Fitting a nanobody to a helical face of a MerR family regulator

A surface that mixes oily and polar groups poses a double problem. A binder must shield the hydrocarbon from water while leaving any covered polar group with a hydrogen-bond partner. The site considered here, on a MerR family transcriptional regulator from Enterococcus, was such a surface, with leucines, aromatic rings and asparagines side by side on its helices.

The target sequence, possibly a single domain of the protein, was: MRRRFDEYKKAAEMFDLSVDTLSYYERVGVIPPVHRHESGYRDYTTNDLNWIYLAKNLRNAGLSIESLIDFAQLAQLRETQNDAI

The starting nanobody was: QVQLVESGGGSVQAGGSLRLSCAASGRTFGILVMAWFRQAPGKERENVAVIFWSGGKTYYAESVKGRFTISRDNAKNTVYLQMNSLKPEDTAVYYCAAWRYDSSPPYGGVLELYWGQGTQVTVSS

A model of the two together, with the target as the first chain:
């Protein structure tokens, strides 16, 4: 992807989600933190897209935001990272 | 890598039943969620049913609730979709999907998404 600014909007459009919803999901922990380039722009990977797709489908199936946060946190607790992004 | 192989598709008359199977093989340890999706001609692929591997909780699209049942057989690494009271609008290619979490990377696990090849279900009036 050549346009750094457009990656965020492109991810939102791909899943028919608003940019605000994607930002919210990352902020509250529905999806893990997205890696950023040295320039500070988000670098969406296949891993990030797979998390977003899972979250979208589980929300559509009726899972609460709180349940998705818990699910994502349990998966991430197998990592040795101590800092939140 | 995970391979998903679907079977059980076919043609039935409205009101009939079909049972789809999705056999998972390969590195199936780490599968968190499996699901059935479907895609009708001219429509977007949509989720039909979801099953969590841990605890076995299930979720359904409103359009199939009460008619479809997702289940699993852990010994066979297989997920099923029992489709009862089939309607012409259930006609679609049905896909099995699996989200697998690979925790082996030292700095963070990765969530993988795998798809089956799809199996056609046709429901005639």
């Amino acid at each position: 992807m050549r346009r750094r600014f457009d990656e965020y909007k492109k991810a939102a459009e791909m899943f028919d989600l608003s940019v605000d919803t994607l930002s919210y999901y990352e902020r509250v922990g529905v999806i893990p933190p997205v890696h950023r380039h040295e320039s500070g722009y988000r670098d969406y990977t296949t891993n990030d897209l797979n998390w977003i797709y899972l979250a979208k489908n589980l929300r559509n199936a009726g899972l609460s935001i709180e349940s998705l946060i818990d699910f994502a946190q349990l998966a991430q607790l197998r990592e040795t990272q101590n800092d939140a992004i | 890598q995970v391979q998903l192989v679907e079977s059980g598709g076919g043609s039935v008359q409205a009101g009939g039943s079909l049972r789809l199977s999705c056999a998972a093989s390969g590195r199936t340890f780490g599968i968190l969620v499996m699901a059935w999706f479907r895609q009708a001609p001219g429509k977007e692929r949509e989720n039909v049913a979801v099953i969590f591997w841990s605890g076995g909780k299930t979720y359904y699209a409103e359009s199939v609730k009460g008619r479809f049942t997702i289940s699993r057989d852990n010994a066979k690494n297989t997920v099923y979709l029992q489709m009862n009271s089939l309607k012409p609008e259930d006609t679609a290619v049905y896909y099995c999907a699996a989200w697998r979490y690979d925790s082996s990377p030292p700095y963070g696990g990765v969530l993988e998404l795998y798809w089956g090849q799809g199996t056609q279900v046709t429901v005639s009036s």

Residues are numbered sequentially along each chain, without an antibody numbering scheme. All structures were predicted, and every effect on binding was judged from a model's assessment of the interface, with nothing measured.

At the start, the binder's CDR1 residues L32 and V33 lay against target F71 and L54, respectively. In CDR2, V50, F52 and Y59 together covered target L58, A61, L63 and F71. CDR3 placed W99, Y101, V110, L111 and L113 along the target helix running from N47 to L54, and also hydrogen-bonded to target E79. Framework residues F37 and W115 both met target Y53. Each variant was made from, and compared with, the best design so far, called the parent.

The variant I31V/S54R was predicted to bind more tightly and became the parent. Neither isoleucine nor valine at binder position 31 made a lasting contact. In CDR2, S54 had also been free of the target, whereas the arginine came close to target R78. Neighboring positive charges ordinarily repel, so the contacts did not explain the gain.

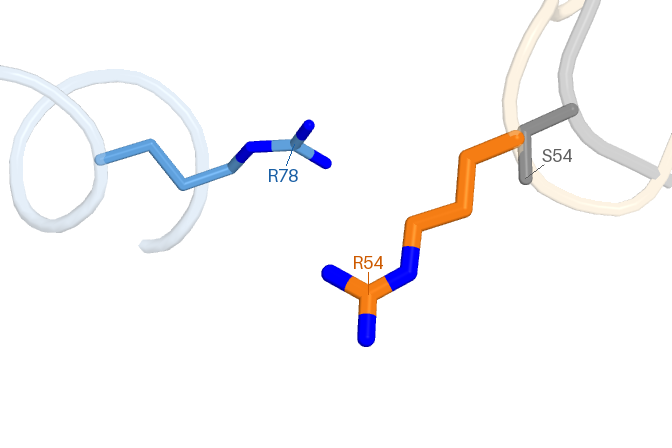
S54R is shown near target R78, with the old side chain gray, the new one orange and target residues blue, as in every close-up. These views use one predicted model apiece and draw its polar contacts as dashes; the description keeps to bonds found in a majority of the models.

With W99F/G109R, the modelled interface deteriorated, and the parent was kept. Binder W99 had rested against target Y53 and L54 and hydrogen-bonded to the backbone of target N50. Phenylalanine, smaller and without the indole NH, retained only L54. The arginine at 109 merely grazed target N47, the glycine's backbone bond to target E79 was gone, and binder V110 left N47. Either replacement could have been responsible.

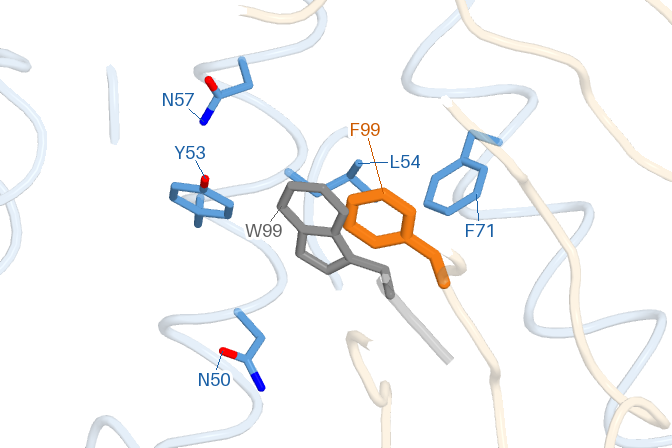
W99F is shown with target N50, Y53, L54, N57 and F71.

F52W/Y59S was computed to be strongly unfavorable. Binder F52 had spanned target L58, L63 and F71, but the larger tryptophan reached only F71. Serine at 59 kept target A61 and lost the tyrosine's contact with L63. Both positions thus let go of target L63, and poorer coverage of this hydrophobic patch was a plausible cause.

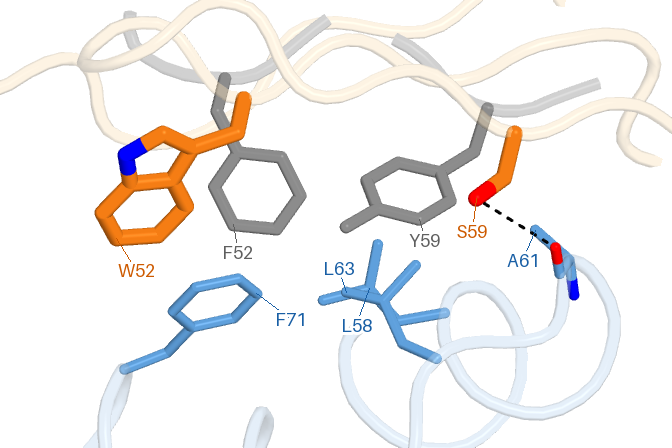
F52W and Y59S are shown with target L58, A61, L63 and F71.

The parent also stood against F52H/L113I, which was predicted to bind much more weakly. The more polar histidine touched only target F71. In CDR3, isoleucine lost the leucine's hold on target N50 and Y53, perhaps because its branch lies closer to the backbone. The binder shifted, separating its F37 from target Y53 and breaking the hydrogen bond from its W99 to target N50.

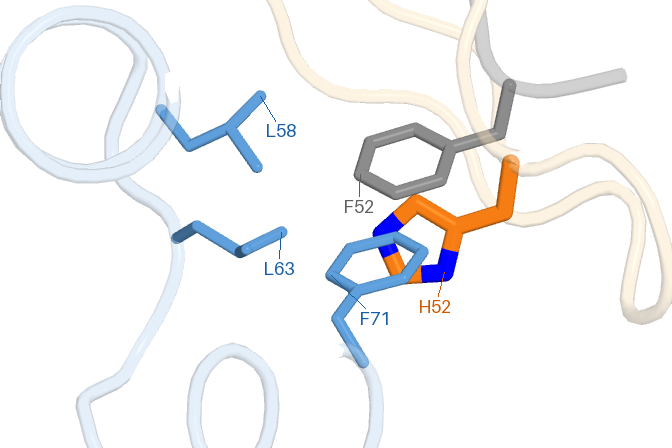
F52H is shown with target L58, L63 and F71.

For F29W/Y101N, weaker binding was predicted. Binder F29 had leaned on target A84, while tryptophan only brushed D83 and A84. Binder Y101 had contacted target W51, A75 and E79, with a hydrogen bond to E79; the short asparagine instead touched and hydrogen-bonded to target Q81. Binder W53 gained target D83, but binder V110 lost target N47. The new loop contacts apparently did not make up for those surrendered.

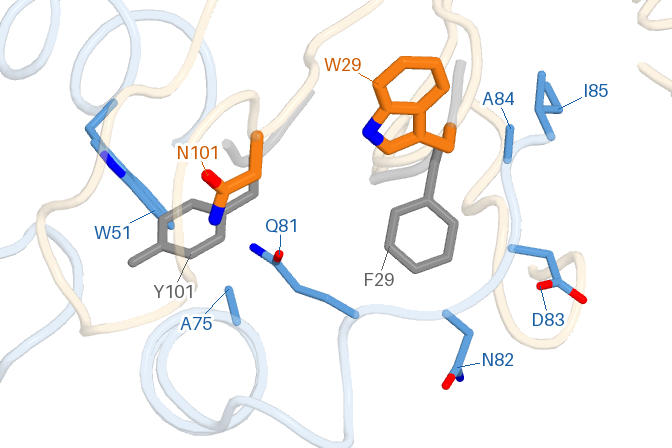
Y101N and F29W are shown with target W51, A75 and Q81 through I85.

L32H/R54W made the modelled interface deteriorate sharply. Histidine at binder position 32 kept the leucine's contact with target F71 and added A75. Tryptophan at 54 removed the like-charge pairing and lay against target L74, A75 and R78. These seemingly helpful contacts did not account for the result, although burying a polar histidine beside F71 may have carried a cost.

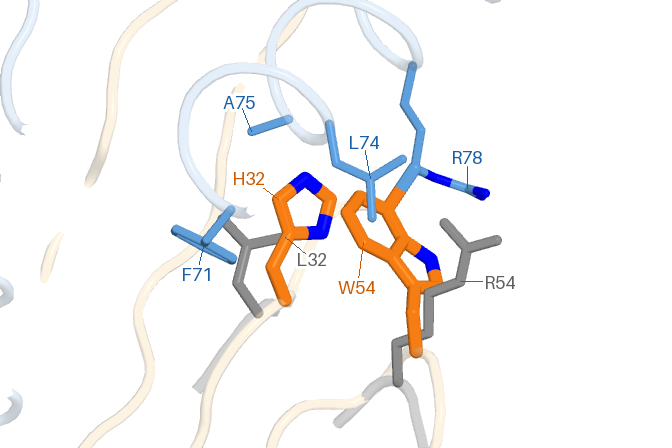
R54W and L32H are shown with target F71, L74, A75 and R78.

The pair F29S/F52S was computed to be unfavorable. Neither serine reached the target, so the phenylalanines' contacts with target A84 and with L58, L63 and F71 disappeared. Binder V50 also came away from target L58. Lost hydrophobic burial was a likely reason, yet the decline was milder than in the variants carrying F52W or F52H. With a different accompanying replacement each time, these comparisons could not rank the side chains at 52.

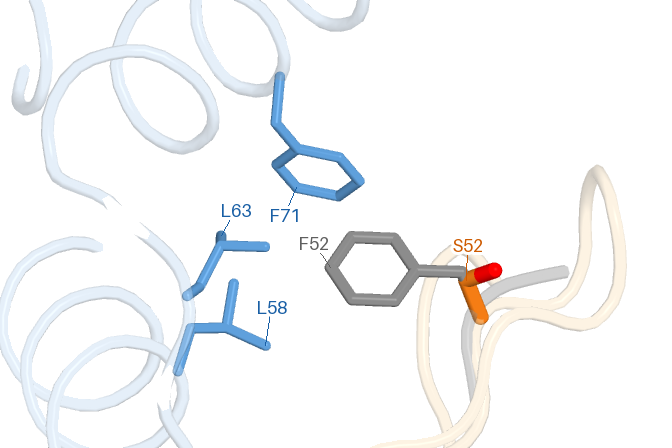
F52S is shown with target L58, L63 and F71.

With V110T/L113F, the modelled interface improved, and both replacements were carried forward. Threonine, similar to valine in shape but bearing a hydroxyl, stayed against target N47. Phenylalanine kept the leucine's partners, target N50 and Y53, while binder V50 loosened from target L58. A more polar neighbor for the asparagine or a broader face against the tyrosine could have helped, but their effects were not separated.

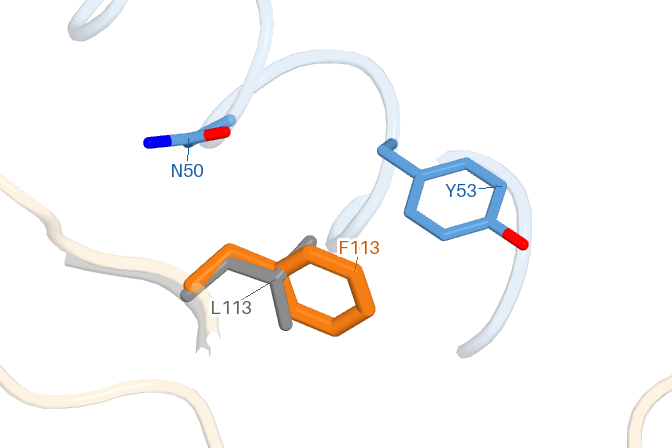
L113F is shown with target N50 and Y53.

V33F/W99F was predicted to bind far more weakly than this new parent. Binder V33 had fitted against target L54 and F71, and W99 had contacted target Y53, L54 and N57 while bonding to the N50 backbone. The variant could not be placed reliably, so its contacts were unknown. Crowding at 33 and loss of the hydrogen-bond donor at 99 were both reasonable suspects.

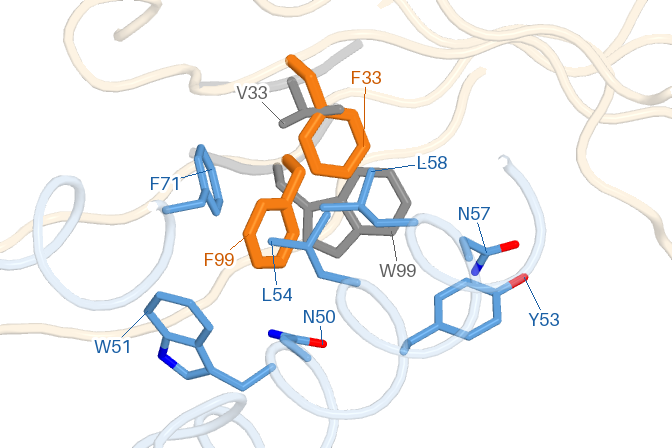
W99F and V33F are overlaid on the parent's pose, with target N50, W51, Y53, L54, N57, L58 and F71.

A large deterioration of the modelled interface followed F52L/Y101P. Leucine at binder position 52 held target F71 but neither L58 nor L63. Binder Y101, which in this parent lay against target W51, A75 and Q76, gave way to a proline touching T80. The binder moved, its R54 meeting target R78 and its L32 leaving target F71. Besides removing an aromatic ring, proline restricts the backbone and may have reshaped CDR3.

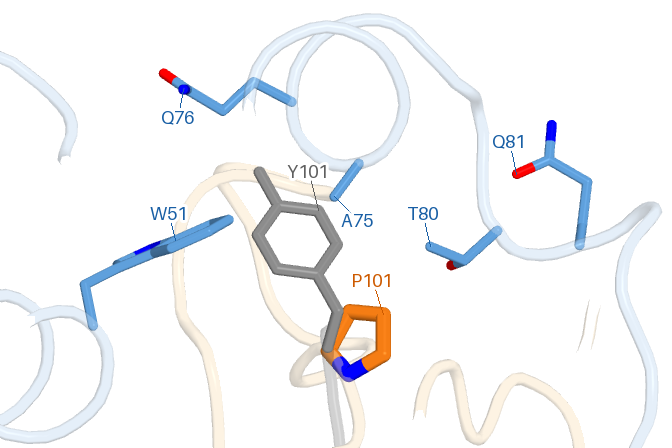
Y101P is shown with target W51, A75, Q76, T80 and Q81.

Y59M/S104W was computed to be highly unfavorable. Methionine preserved the tyrosine's contacts with target A61 and L63 and added G62. Binder S104 had made no regular contact, and tryptophan there only skimmed target R78. The pose changed, pulling binder F52 off target L63 and binder T110 off target N47. Local gains thus came with losses elsewhere.

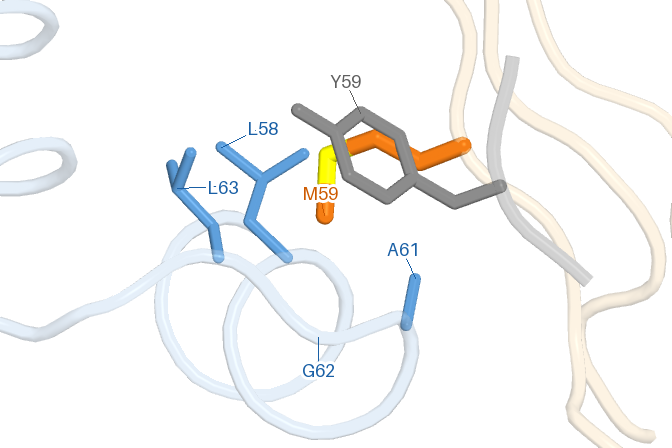
Y59M is shown with target L58, A61, G62 and L63.

Predicted binding was much weaker for Y101K/L111F, which had no dependable placement on the target. In the parent, binder L111 nestled against target N50, W51 and L54, and its backbone hydrogen-bonded to N47 and N50. A bulkier ring might have displaced that backbone. Lysine at 101, meanwhile, put a flexible, charged chain where tyrosine had covered target W51, A75 and Q76.

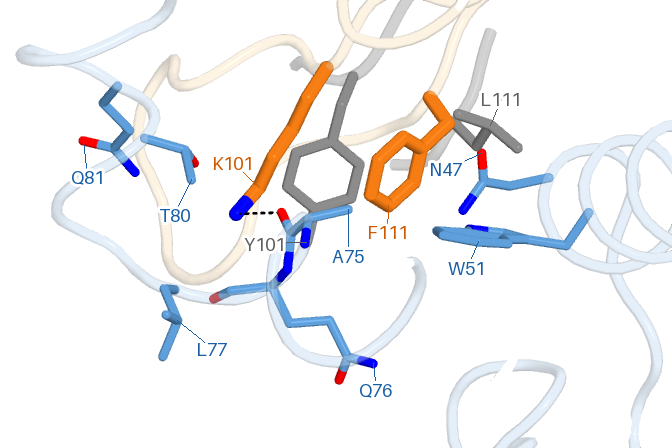
L111F and Y101K are shown with target N47, W51, A75, Q76, L77, T80 and Q81.

Under L32T/P105G, the modelled interface deteriorated markedly. The shorter threonine lost binder L32's contact with target F71. Neither proline nor glycine at 105 engaged the target, but glycine allows a loop much more freedom. The binder shifted and its T110 left target N47, which could have reflected either the missing leucine or a looser CDR3.

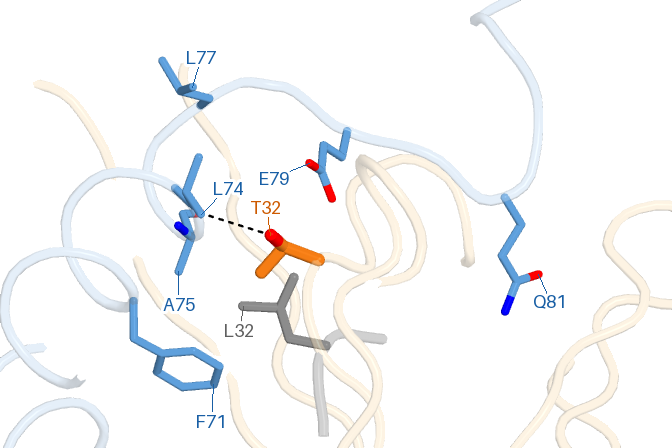
L32T is shown with target F71, L74, A75, L77, E79 and Q81.

W99F/P105G was likewise computed to be very unfavorable, and no trustworthy pose emerged. Phenylalanine could not supply binder W99's hydrogen bond to target N50, and it offered less surface for target Y53, L54 and N57. Binder P105, though away from the target, may have helped shape the loop. Both replacements had now recurred in disfavored variants, but neither had been tested alone.

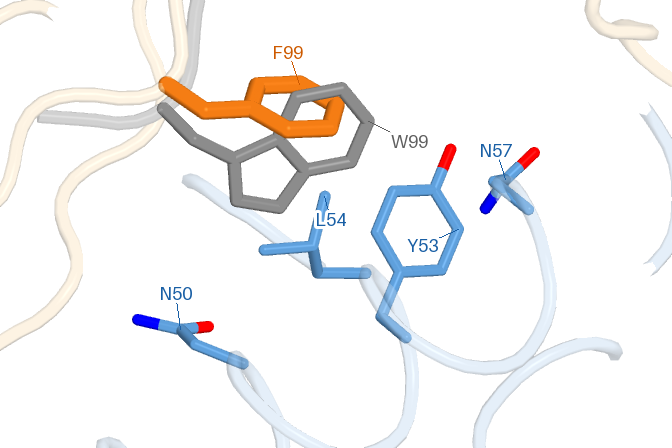
W99F is shown with target N50, Y53, L54 and N57.

The variant W99L/L111H was predicted to bind far more weakly, again without a reliable pose. Binder W99 and L111 had both hydrogen-bonded to target N50 and covered target L54. Leucine at 99 removed the ring and its donor, while histidine at 111 brought polarity to a position that had faced target W51 and L54. The pair probably undermined the same part of the interface from two sides.

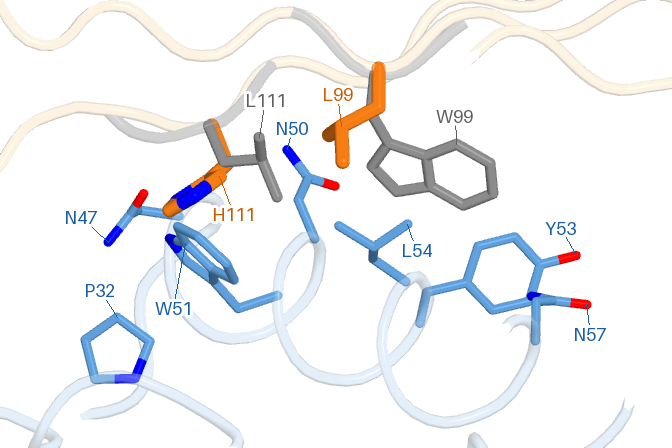
L111H and W99L are overlaid on the parent's pose, with target P32, N47, N50, W51, Y53, L54 and N57.

V50L/F52L was computed to be favorable and became the parent. Binder V50 had scarcely reached target L58 and A61, whereas the longer leucine settled against both. At 52, leucine kept only glancing contact with the phenylalanine's partners, target L58, L63 and F71. The extra reach at 50 may have compensated for the smaller neighbor. F52L had fared badly alongside Y101P, so its value could not be read from either pair alone.

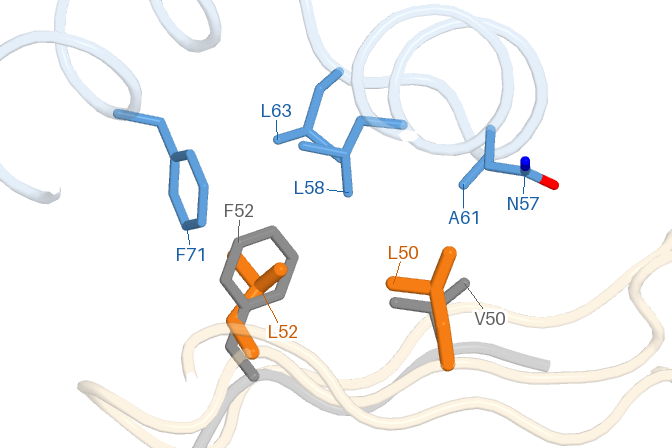
F52L and V50L are shown with target N57, L58, A61, L63 and F71.

With Y59S/L111G, predicted binding weakened greatly and the model gave no credible arrangement of the complex. Serine removed the ring that had covered target A61 and L63. Glycine removed the side chain that had met target N50, W51 and L54. It could in principle still form backbone bonds to target N47 and N50, but the leucine may have been what held that backbone in position.

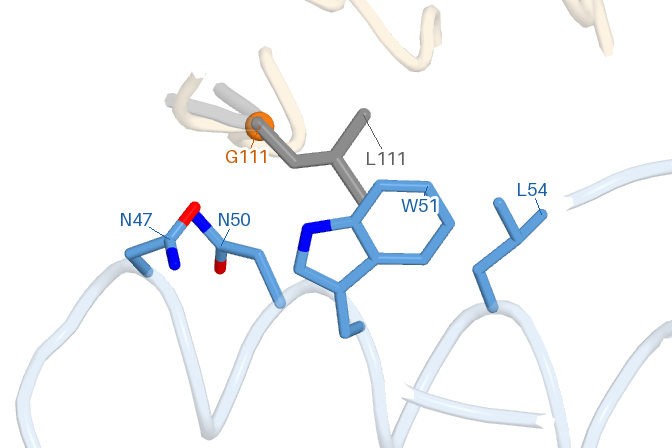
L111G is overlaid on the parent's pose, with target N47, N50, W51 and L54.

The best design overall was therefore the V50L/F52L variant, carrying I31V/V50L/F52L/S54R/V110T/L113F relative to the start. It was predicted to bind much more tightly than the starting nanobody, and its interface was modelled with confidence.

Its sequence was: QVQLVESGGGSVQAGGSLRLSCAASGRTFGVLVMAWFRQAPGKERENVALILWRGGKTYYAESVKGRFTISRDNAKNTVYLQMNSLKPEDTAVYYCAAWRYDSSPPYGGTLEFYWGQGTQVTVSS

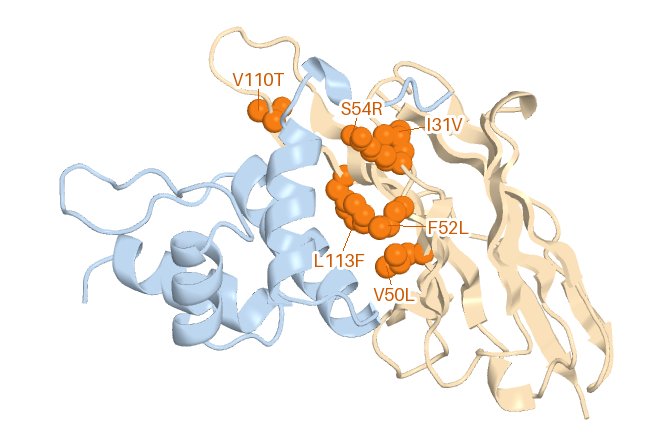
The whole final complex is shown with the target pale blue, the binder pale orange and the side chains that differ from the start as orange spheres.

The predictions favored a binder anchored along target N47 to N57, although paired replacements left every single-position preference an inference. The central binder residues were W99, combining a broad ring with a hydrogen-bond donor, and L111, combining an aliphatic side chain with backbone bonds to target N47 and N50. Around them, the favored arrangement put Y101 against target W51, a small T110 against target N47, and the aromatic F37, F113 and W115 around target Y53.

On the adjoining hydrophobic patch, the models favored a compact V33 against target L54 and F71, L32 against target F71, L50 against target L58 and A61, and Y59 over target A61 and L63. Position 52 did not need a ring when leucine occupied 50. Disfavored variants included those that shrank binder residues 59 or 99, enlarged 33, put polar side chains at 32 or 52, replaced Y101 or L111, or exchanged P105 for glycine. New contacts around target R78 to D83 did not rescue such designs, and the predictions favored modest changes in shape that left the helical anchor intact.